# Antibody Fv edits against a Bacillales peptidase S1 domain-containing protein

Target sequence: MACAKIKAVRQPDLVLITWTRNPLVAGSPRRITSFRVIGSAQPCRATLVTNGLLITALNCLLDDFKIVYQKKTTSISGYLLLQRFRVQ

Starting Fv: VH: QVQLVQSGAEVKKPGSSVKVSCKASGGNFKLFTLHWVRQAPGQGLEYLGYIEVLFDDTNYNEKFKGRVTITADKSTSTAYMELSSLRSEDTAVYYCARFIEIDDGSEMAYWGQGTMVTVSS VL: DVVMTQSPLSLPVTLGQPASISCRSSQSLVSDDFDYPLYWFQQRPGQSPRRLIYKESNRFSGVPDRFSGSGSGTDFTLKISRVEAEDVGVYYCMQGLQSPYTFGQGTKLEIK

Co-folded model of the target and the binder:
């Protein structure tokens, strides 16, 4: 082989999730306020629901996705960026 | 599955501190919420607090007036509970636990084996 | 804080007979998903607590079907349809609605 051919890696799948929690209830669960998908979030797309539980989505997504960035914007809100590379 | 293995028994003098470790294996540690609970000899269960590992968020039972500190080290999959200004009434078995409240794939509730902490002069 | 009250605190039972343990919360445990974050743990003598029931009525894997949980709102019950020797121990309910999470006082089940 004279050189490597085109990589099989496609555009990554990206999931951006913003979340909040109830400031009036200590230990309240984090809920999704918004999300955006670039590419595919399957099979986890059904877990991405506004006002749905963040942990439910993460338990599904982390089978294949990695958290590449996260930040708490306040003590009760923040976001995560998840990424997956697919080979087709 | 998930296992929680705690550090060994400790004997402490009043006024000192103790730091109990809880090493997790199995599962994805950064998604864990780890709770700490204690049980004095012959008594019921008493809640100390938790850490949400991914977010490094803690919450403590106010009864302990800031004497408890809970931390986690993602690189070693280990949580820690430190109790300062020890008193004889802090003599107890200390447990770490993961309680399940999420219906999708997180139905597991696991307790560590417990760590006996004895406070005596 | 949500106060959890168990009754009875001591429960002597004849082998093979049913047992029932009550747990009452000082406030409703209703969550957004209609699940009740109410849990039951069993602690056998000399052991750490172990899981029995999550979200009010669901058995954890490996828990015998003679154990059942029920209830709603503020009133919850753990039932054992036929008590066996290995069921000896202390049973705790716990609320997971809000921190600090709180336990009932415990119910000591004994064979008479």
């Amino acid at each position: 082989m004279a050189c490597a051919k085109i990589k099989a890696v496609r555009q990554p799948d990206l999931v951006l999730i913003t979340w909040t929690r109830n400031p009036l209830v200590a230990g309240s669960p984090r809920r999704i306020t918004s999300f955006r998908v670039i590419g595919s979030a399957q099979p986890c797309r059904a877990t991405l629901v506004t006002n749905g539980l963040l942990i439910t989505a993460l338990n599904c997504l982390l089978d294949d996705f990695k958290i590449v960035y996260q930040k708490k914007t306040t003590s009760i809100s923040g976001y995560l960026l998840l990424q997956r590379f697919r080979v087709q | 599955q998930v296992q929680l293995v705690q550090s060994g028994a400790e004997v402490k003098k009043p006024g000192s501190s103790v730091k109990v470790s809880c090493k997790a294996s199995g599962g994805n540690f950064k998604l864990f919420t780890l709770h700490w609970v204690r049980q004095a000899p012959g008594q019921g269960l008493e809640y100390l607090g938790y850490i949400e590992v991914l977010f490094d968020d803690t919450n403590y039972n106010e009864k302990f007036k800031g004497r408890v500190t809970i931390t986690a080290d993602k690189s070693t999959s280990t949580a820690y509970m430190e109790l300062s200004s020890l008193r004889s009434e802090d003599t107890a078995v200390y447990y770490c636990a993961r309680f399940i409240e999420i219906d999708d794939g997180s139905e597991m509730a696991y307790w560590g084996q417990g760590t006996m902490v004895t406070v005596s002069s | 804080d949500v106060v959890m009250t168990q009754s009875p605190l001591s429960l002597p039972v004849t082998l093979g007979q049913p047992a029932s343990i009550s747990c009452r919360s000082s406030q409703s445990l209703v969550s957004d998903d209609f699940d009740y974050p109410l849990y039951w743990f069993q602690q056998r003598p000399g052991q750490s607590p172990r899981r029995l029931i999550y979200k009010e009525s669901n058995r954890f894997s490996g828990v015998p079907d003679r154990f059942s949980g029920s209830g709603s709102g503020t009133d919850f019950t753990l039932k054992i349809s036929r008590v066996e020797a290995e069921d000896v121990g202390v049973y705790y309910c716990m609320q997971g609605l809000q921190s600090p999470y709180t336990f009932g006082q415990g119910t000591k089940l004994e064979i008479k």

The target was a peptidase S1 domain-containing protein from Bacillales, possibly a single domain of it. HC and LC mark the binder's heavy and light chains, numbered sequentially along each chain.

The site combined a hydrophobic helical face with a basic patch. HC L31 lay against target I55, L58, N59 and L62 on the helical face, while HC E52 and D57 formed salt bridges within the patch of target R21, R30 and K72. Nearby, HC L54 met target I67 and Q70, and HC F55 met target W19, R30 and L54. LC D32 paired with target R31, and LC S99 bonded to the loop backbone at target A26.

All structures and binding changes came from computational prediction, not laboratory measurement. Each design was compared with the parent sequence, the best one up to that point.

## HC Y50T/L54I

HC Y50T/L54I, in CDR-H2, ranked worse and was dropped. HC Y50 had grazed target R21 and G27, whereas threonine made no lasting contact. HC I54 kept the contact with target I67 and the backbone hydrogen bond to Q70 but lost the packing against Q70, perhaps because isoleucine branches closer to the backbone. The pose also shifted, rearranging LC contacts around target V25 and A26.

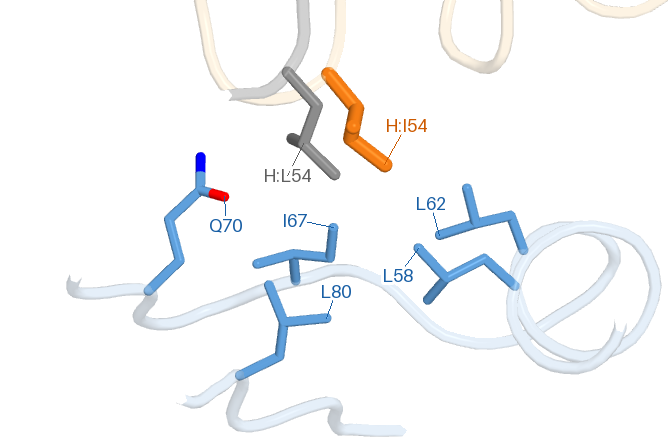
HC L54I is shown near target L58, L62, I67, Q70 and L80, with the old side chain gray, the new one orange and target residues blue. In every panel, a dashed line is a polar contact in that particular model; the text counts only contacts that most of the models share.

## HC K30I/E52D

Predicted affinity decreased with HC K30I/E52D. In CDR-H1, HC I30 reached target L62, where lysine had held no steady contact. However, HC E52 had bridged target R21 and R30, and the shorter aspartate retained only R30. That loss may have outweighed the added hydrophobic contact.

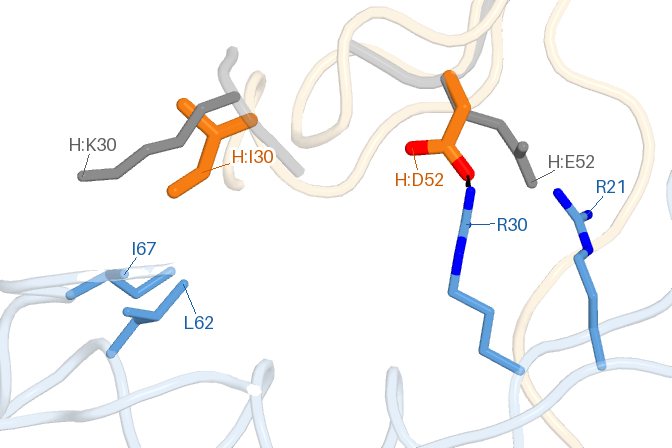
HC E52D and K30I are shown with target R21, R30, L62 and I67.

## HC F55Y/I102N

HC F55Y/I102N was predicted to strengthen binding and became the parent sequence. HC F55 had rested against target W19, R30 and L54. In a shifted pose, tyrosine lay against target W19, Q70, K71 and K72 and hydrogen-bonded to W19 and the Y79 backbone. In CDR-H3, HC N102 gave up isoleucine's contact with target I55. The tyrosine hydroxyl plausibly explained the gain by anchoring the ring against the strands, although neither edit was tested alone.

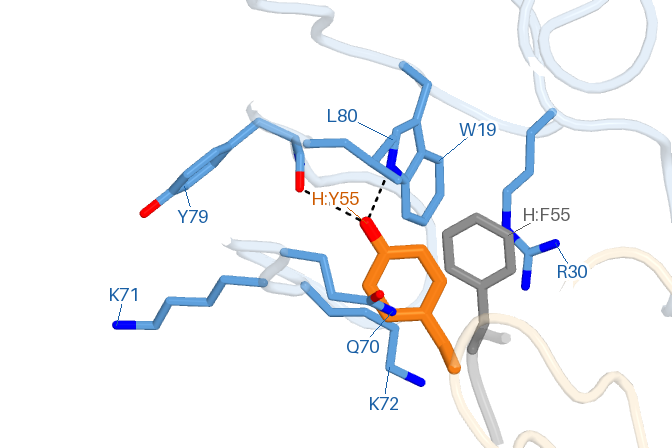
HC F55Y is shown among target W19, R30, Q70, K71, K72 and Y79.

## HC Y55F and LC S99T

Combining HC Y55F with LC S99T was inferior by the score. Phenylalanine returned to target W19, R30 and L54 without tyrosine's hydrogen bonds. LC T99 only brushed target A26, while serine had no stable contact in the parent sequence. This supported a role for the hydroxyl, though the LC edit may have contributed.

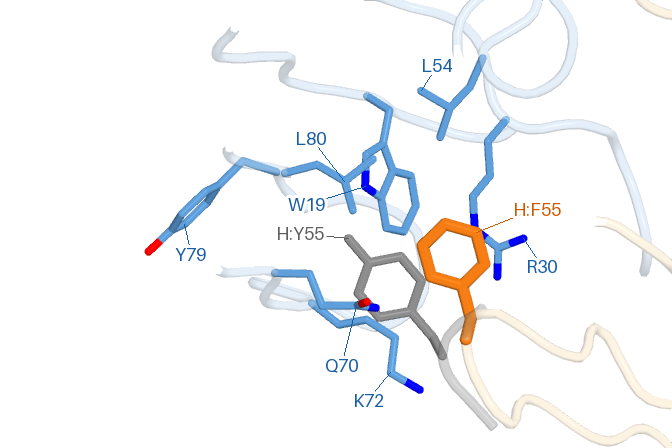
HC Y55F is shown with target W19, R30, L54, Q70, K72 and Y79.

## HC L31H/Y55K

HC L31H/Y55K ranked far worse, and the binder could not be placed reliably. HC L31 had covered target L58, N59 and L62, and HC Y55 had sat beside target K71 and K72. Histidine may have been too polar for the helical face, and lysine may have been repelled by its basic neighbors.

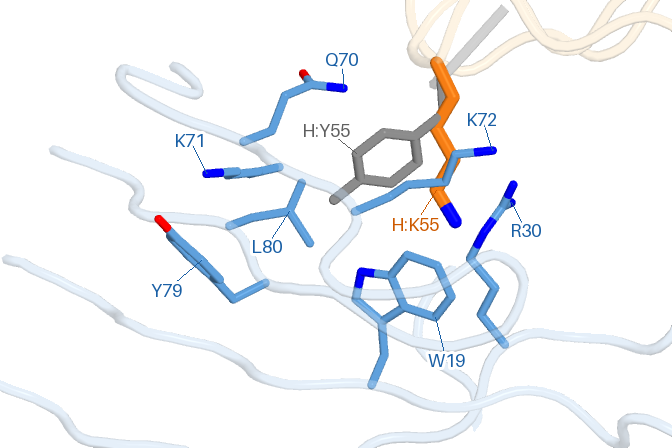
HC Y55K is overlaid on the parent's pose near target W19, R30, K71, K72 and Y79.

## HC D57Y and LC D33T

Predicted affinity fell sharply with HC D57Y and LC D33T, leaving no trustworthy pose. HC D57 had formed salt bridges with target R21, R30 and K72, and LC D33 had touched target P29. Both edits removed negative charge, but losing the salt bridges seemed the likelier cost.

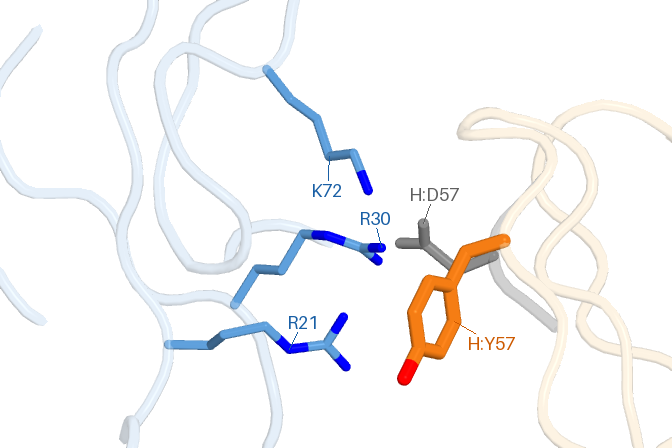
HC D57Y is overlaid on the parent's pose beside target R21, R30 and K72.

## HC L31F/Y50F

The HC L31F/Y50F design was predicted to bind much more weakly, and its placement was uncertain. HC L31 had fitted against target L58, N59 and L62, while HC Y50 only skimmed target G27. Phenylalanine may have been too bulky for the helical face, although loss of the HC Y50 hydroxyl could also have mattered.

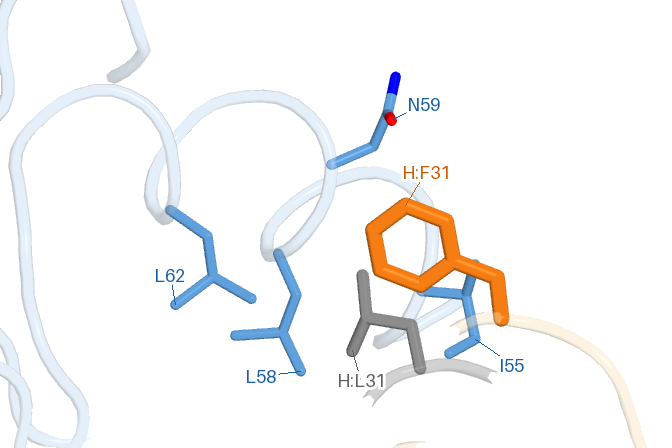
HC L31F is shown with target I55, L58, N59 and L62.

## HC E52D and LC D33L

HC E52D with LC D33L was far inferior by the score and gave no dependable structure. The original residues had bridged target R21 and R30 and contacted target P29, respectively. Aspartate's shorter reach was again a possible cause, but LC D33 had also been replaced in an earlier losing design, so the blame could not be divided.

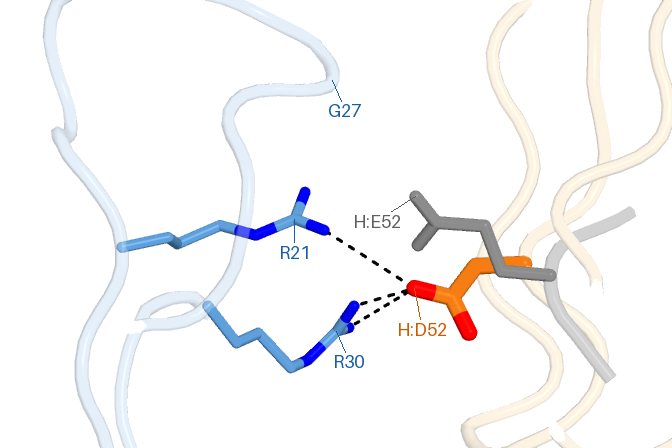
HC E52D is shown beside target R21, G27 and R30.

## HC N102R and LC F34Y

HC N102R with LC F34Y left predicted affinity about the same, and the parent sequence stood. Neither position held a steady target contact before or after. HC K30 gained contacts with target I67 and Q70, without evident benefit.

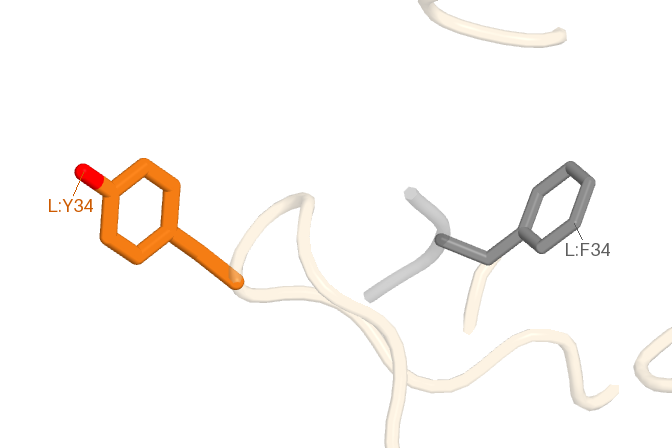
LC F34Y is shown with the old binder laid onto the new pose and no target residue close enough to draw.

## HC E101N and LC P37Y

Predicted affinity increased with HC E101N and LC P37Y, and both were carried forward. Neither original residue had engaged the target steadily. LC Y37, in CDR-L1, now rested on target V25, and HC N101 lightly touched target P29. LC L97 also gained contact with target V25, and LC D32 hydrogen-bonded to target N22 and met L24, while HC D57 lost its bridge to target R21. Fuller coverage of this largely nonpolar target loop probably helped, though the edits were not separated.

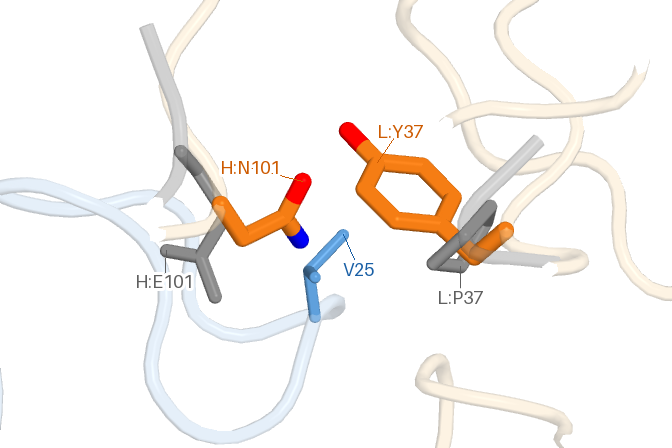
HC E101N and LC P37Y are shown with target V25, with the old binder laid onto the new pose.

## HC S106Y and LC Y101F

HC S106Y with LC Y101F ranked about level with the new parent sequence and was not kept. HC position 106 made no lasting contact with either side chain. LC F101 stayed against target A26 but lost tyrosine's hydrogen bond to its backbone, suggesting that this bond was dispensable.

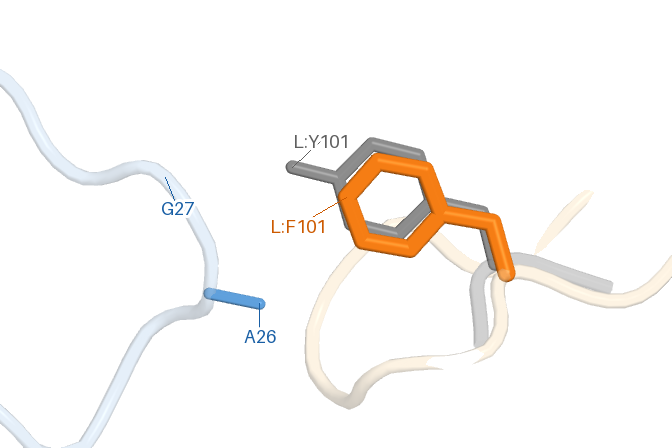
LC Y101F is shown beside target A26 and G27.

## HC D57Q and LC Y37W

Together, HC D57Q and LC Y37W were predicted to weaken binding greatly, and no reliable pose emerged. Neutral glutamine could not reproduce aspartate's salt bridges with target R30 and K72. Tryptophan may also have been too large for tyrosine's place against target V25.

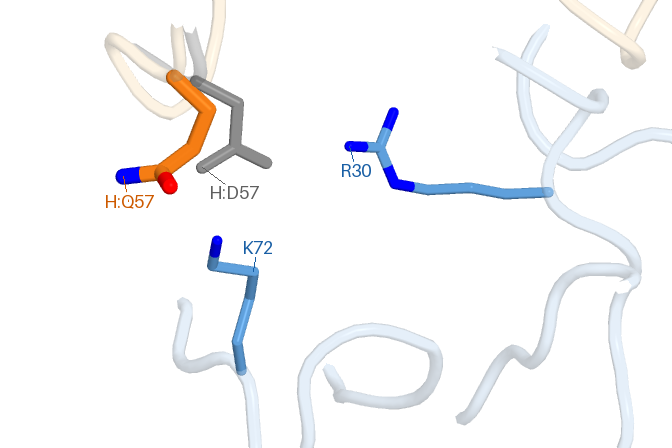
HC D57Q is overlaid on the parent's pose with target R30 and K72.

## HC Y55V/D57Y

HC Y55V/D57Y ranked far below the parent sequence, with its binding geometry unresolved. Valine lacked the ring and hydroxyl that had engaged target W19 and its surroundings, and HC Y57 lacked the charge that had paired with target R30 and K72. Either loss could have unseated CDR-H2.

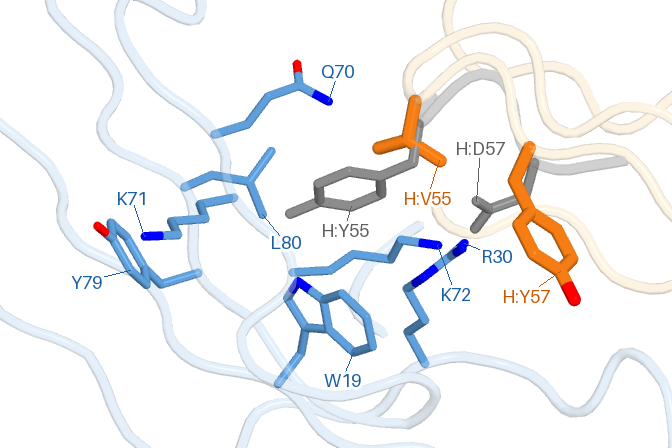
HC Y55V/D57Y is overlaid on the parent's pose near target W19, R30, Q70, K72 and Y79.

## HC N101W/D104Q

Predicted binding was essentially unchanged by HC N101W/D104Q, which was set aside. HC W101 grazed target G27 and P29, little more than asparagine had done, and HC Q104 lost aspartate's faint contact with target L53. These CDR-H3 positions appeared peripheral enough to tolerate changes in size or charge.

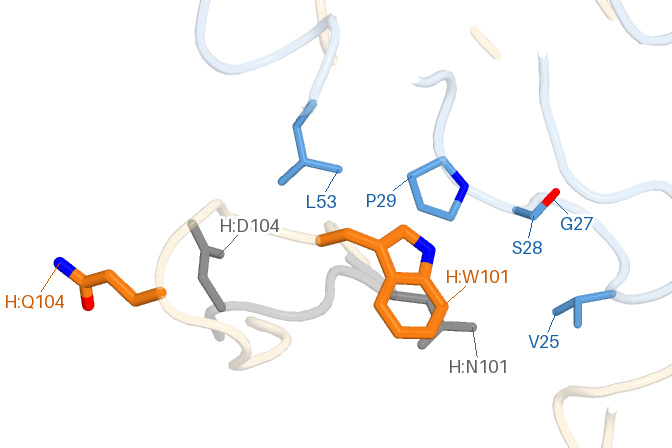
HC N101W/D104Q is shown with target V25, G27, S28, P29 and L53.

## HC Y55E and LC Q98N

A large decrease in predicted affinity followed HC Y55E with LC Q98N. Glutamate hydrogen-bonded to target Q70 and touched K72, but lost tyrosine's contacts with target W19, R30, K71 and Y79. LC position 98 brushed target A26 either way. The HC edit was thus the likelier cause: even among basic residues, an acid apparently could not replace the aromatic ring.

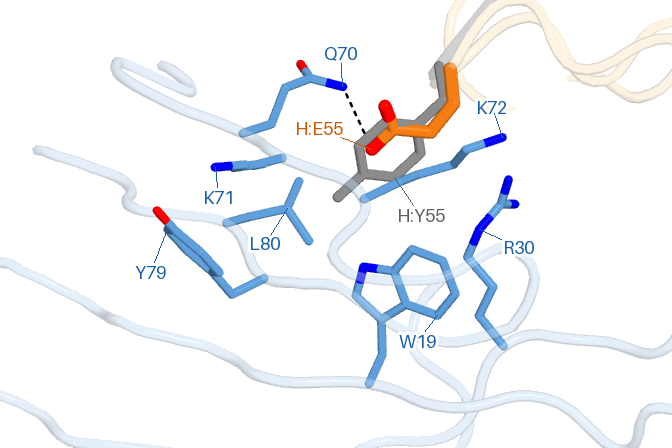
HC Y55E is shown among target W19, R30, Q70, K71, K72 and Y79.

## LC G96W/L97V

LC G96W/L97V, in CDR-L3, was predicted to bind more weakly. LC G96 had skimmed target V25 and A26, and LC L97 had lain against target V25 with a backbone-to-backbone hydrogen bond to A26. Neither replacement held a steady contact. LC D32 also left target L24, LC Y37 left target V25, and LC Y101 lost its bond to target A26, suggesting that added bulk or altered branching had loosened the fit along the loop. HC D57 regained its bridge to target R21, which did not compensate.

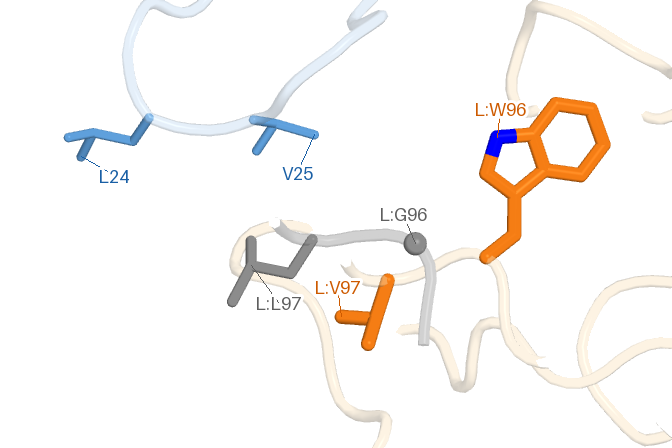
LC G96W/L97V is shown near target L24 and V25.

## HC Y50H/Y55P

HC Y50H/Y55P ranked much worse and could not be positioned with confidence. HC Y50 had made only a glancing contact with target G27, whereas HC Y55 had nestled among the target's strands. Proline removed the ring and hydroxyl that engaged target W19 and Y79, and may also have distorted CDR-H2.

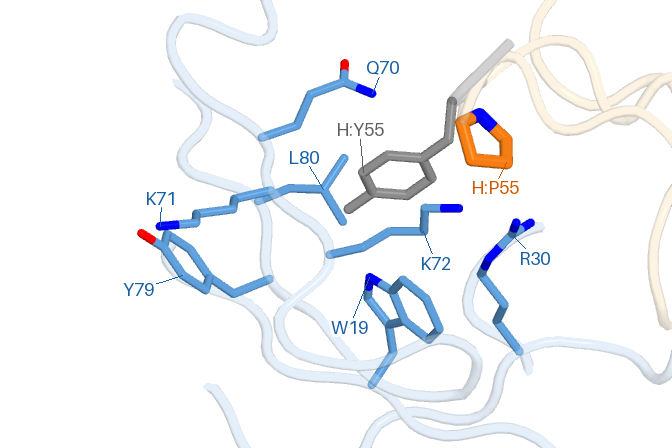
HC Y55P is overlaid on the parent's pose near target W19, R30, Q70, K72 and Y79.

## The final design and what the target favors

The best design carried HC F55Y/E101N/I102N and LC P37Y. It ranked far better than the start, with a confidently predicted interface.

Final Fv: VH: QVQLVQSGAEVKKPGSSVKVSCKASGGNFKLFTLHWVRQAPGQGLEYLGYIEVLYDDTNYNEKFKGRVTITADKSTSTAYMELSSLRSEDTAVYYCARFINNDDGSEMAYWGQGTMVTVSS VL: DVVMTQSPLSLPVTLGQPASISCRSSQSLVSDDFDYYLYWFQQRPGQSPRRLIYKESNRFSGVPDRFSGSGSGTDFTLKISRVEAEDVGVYYCMQGLQSPYTFGQGTKLEIK

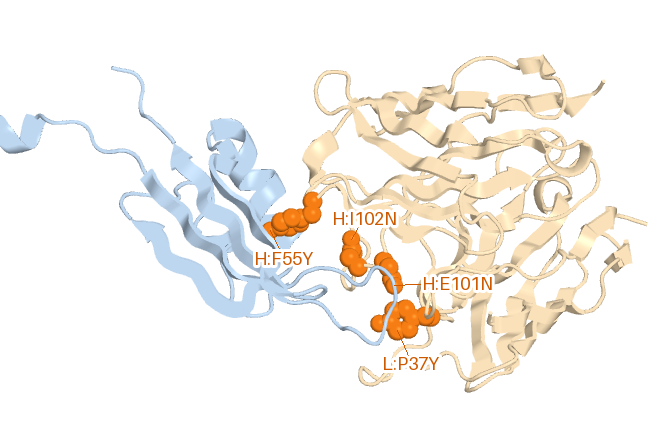
The whole final complex is shown with the target pale blue, the binder pale orange and side chains that differ from the start as orange spheres.

The predictions favored an interface centered on CDR-H2, although paired edits made each single-residue preference an inference. Tyrosine suited HC 55, setting its ring against target W19 and Q70 to K72 and hydrogen-bonding to target W19 and the Y79 backbone. Acids suited the flanking positions: glutamate at HC 52 for target R21 and R30, and aspartate at HC 57 for target R30 and K72. Leucine was favored at HC 31 on the helical face and at HC 54 beside target L58 and L80.

Along the target loop from N22 to A26, the predictions favored LC Y37 and L97 around target V25, a small residue at LC 96, and LC D32 as a hydrogen-bond partner for target N22. Either tyrosine or phenylalanine served at LC 101. CDR-H3 tolerated edits at HC 101, 102, 104 and 106, although in the final model HC N102 met target L53 and the unedited HC D103 bridged to target R31.

By these predictions, the edits to avoid were replacing HC Y55, neutralizing HC D57, shortening HC E52, putting a ring at HC 31 and crowding the LC contacts with target V25. Replacing HC Y50 or LC D33 also warranted caution, since every design that did so ranked worse despite their modest contacts.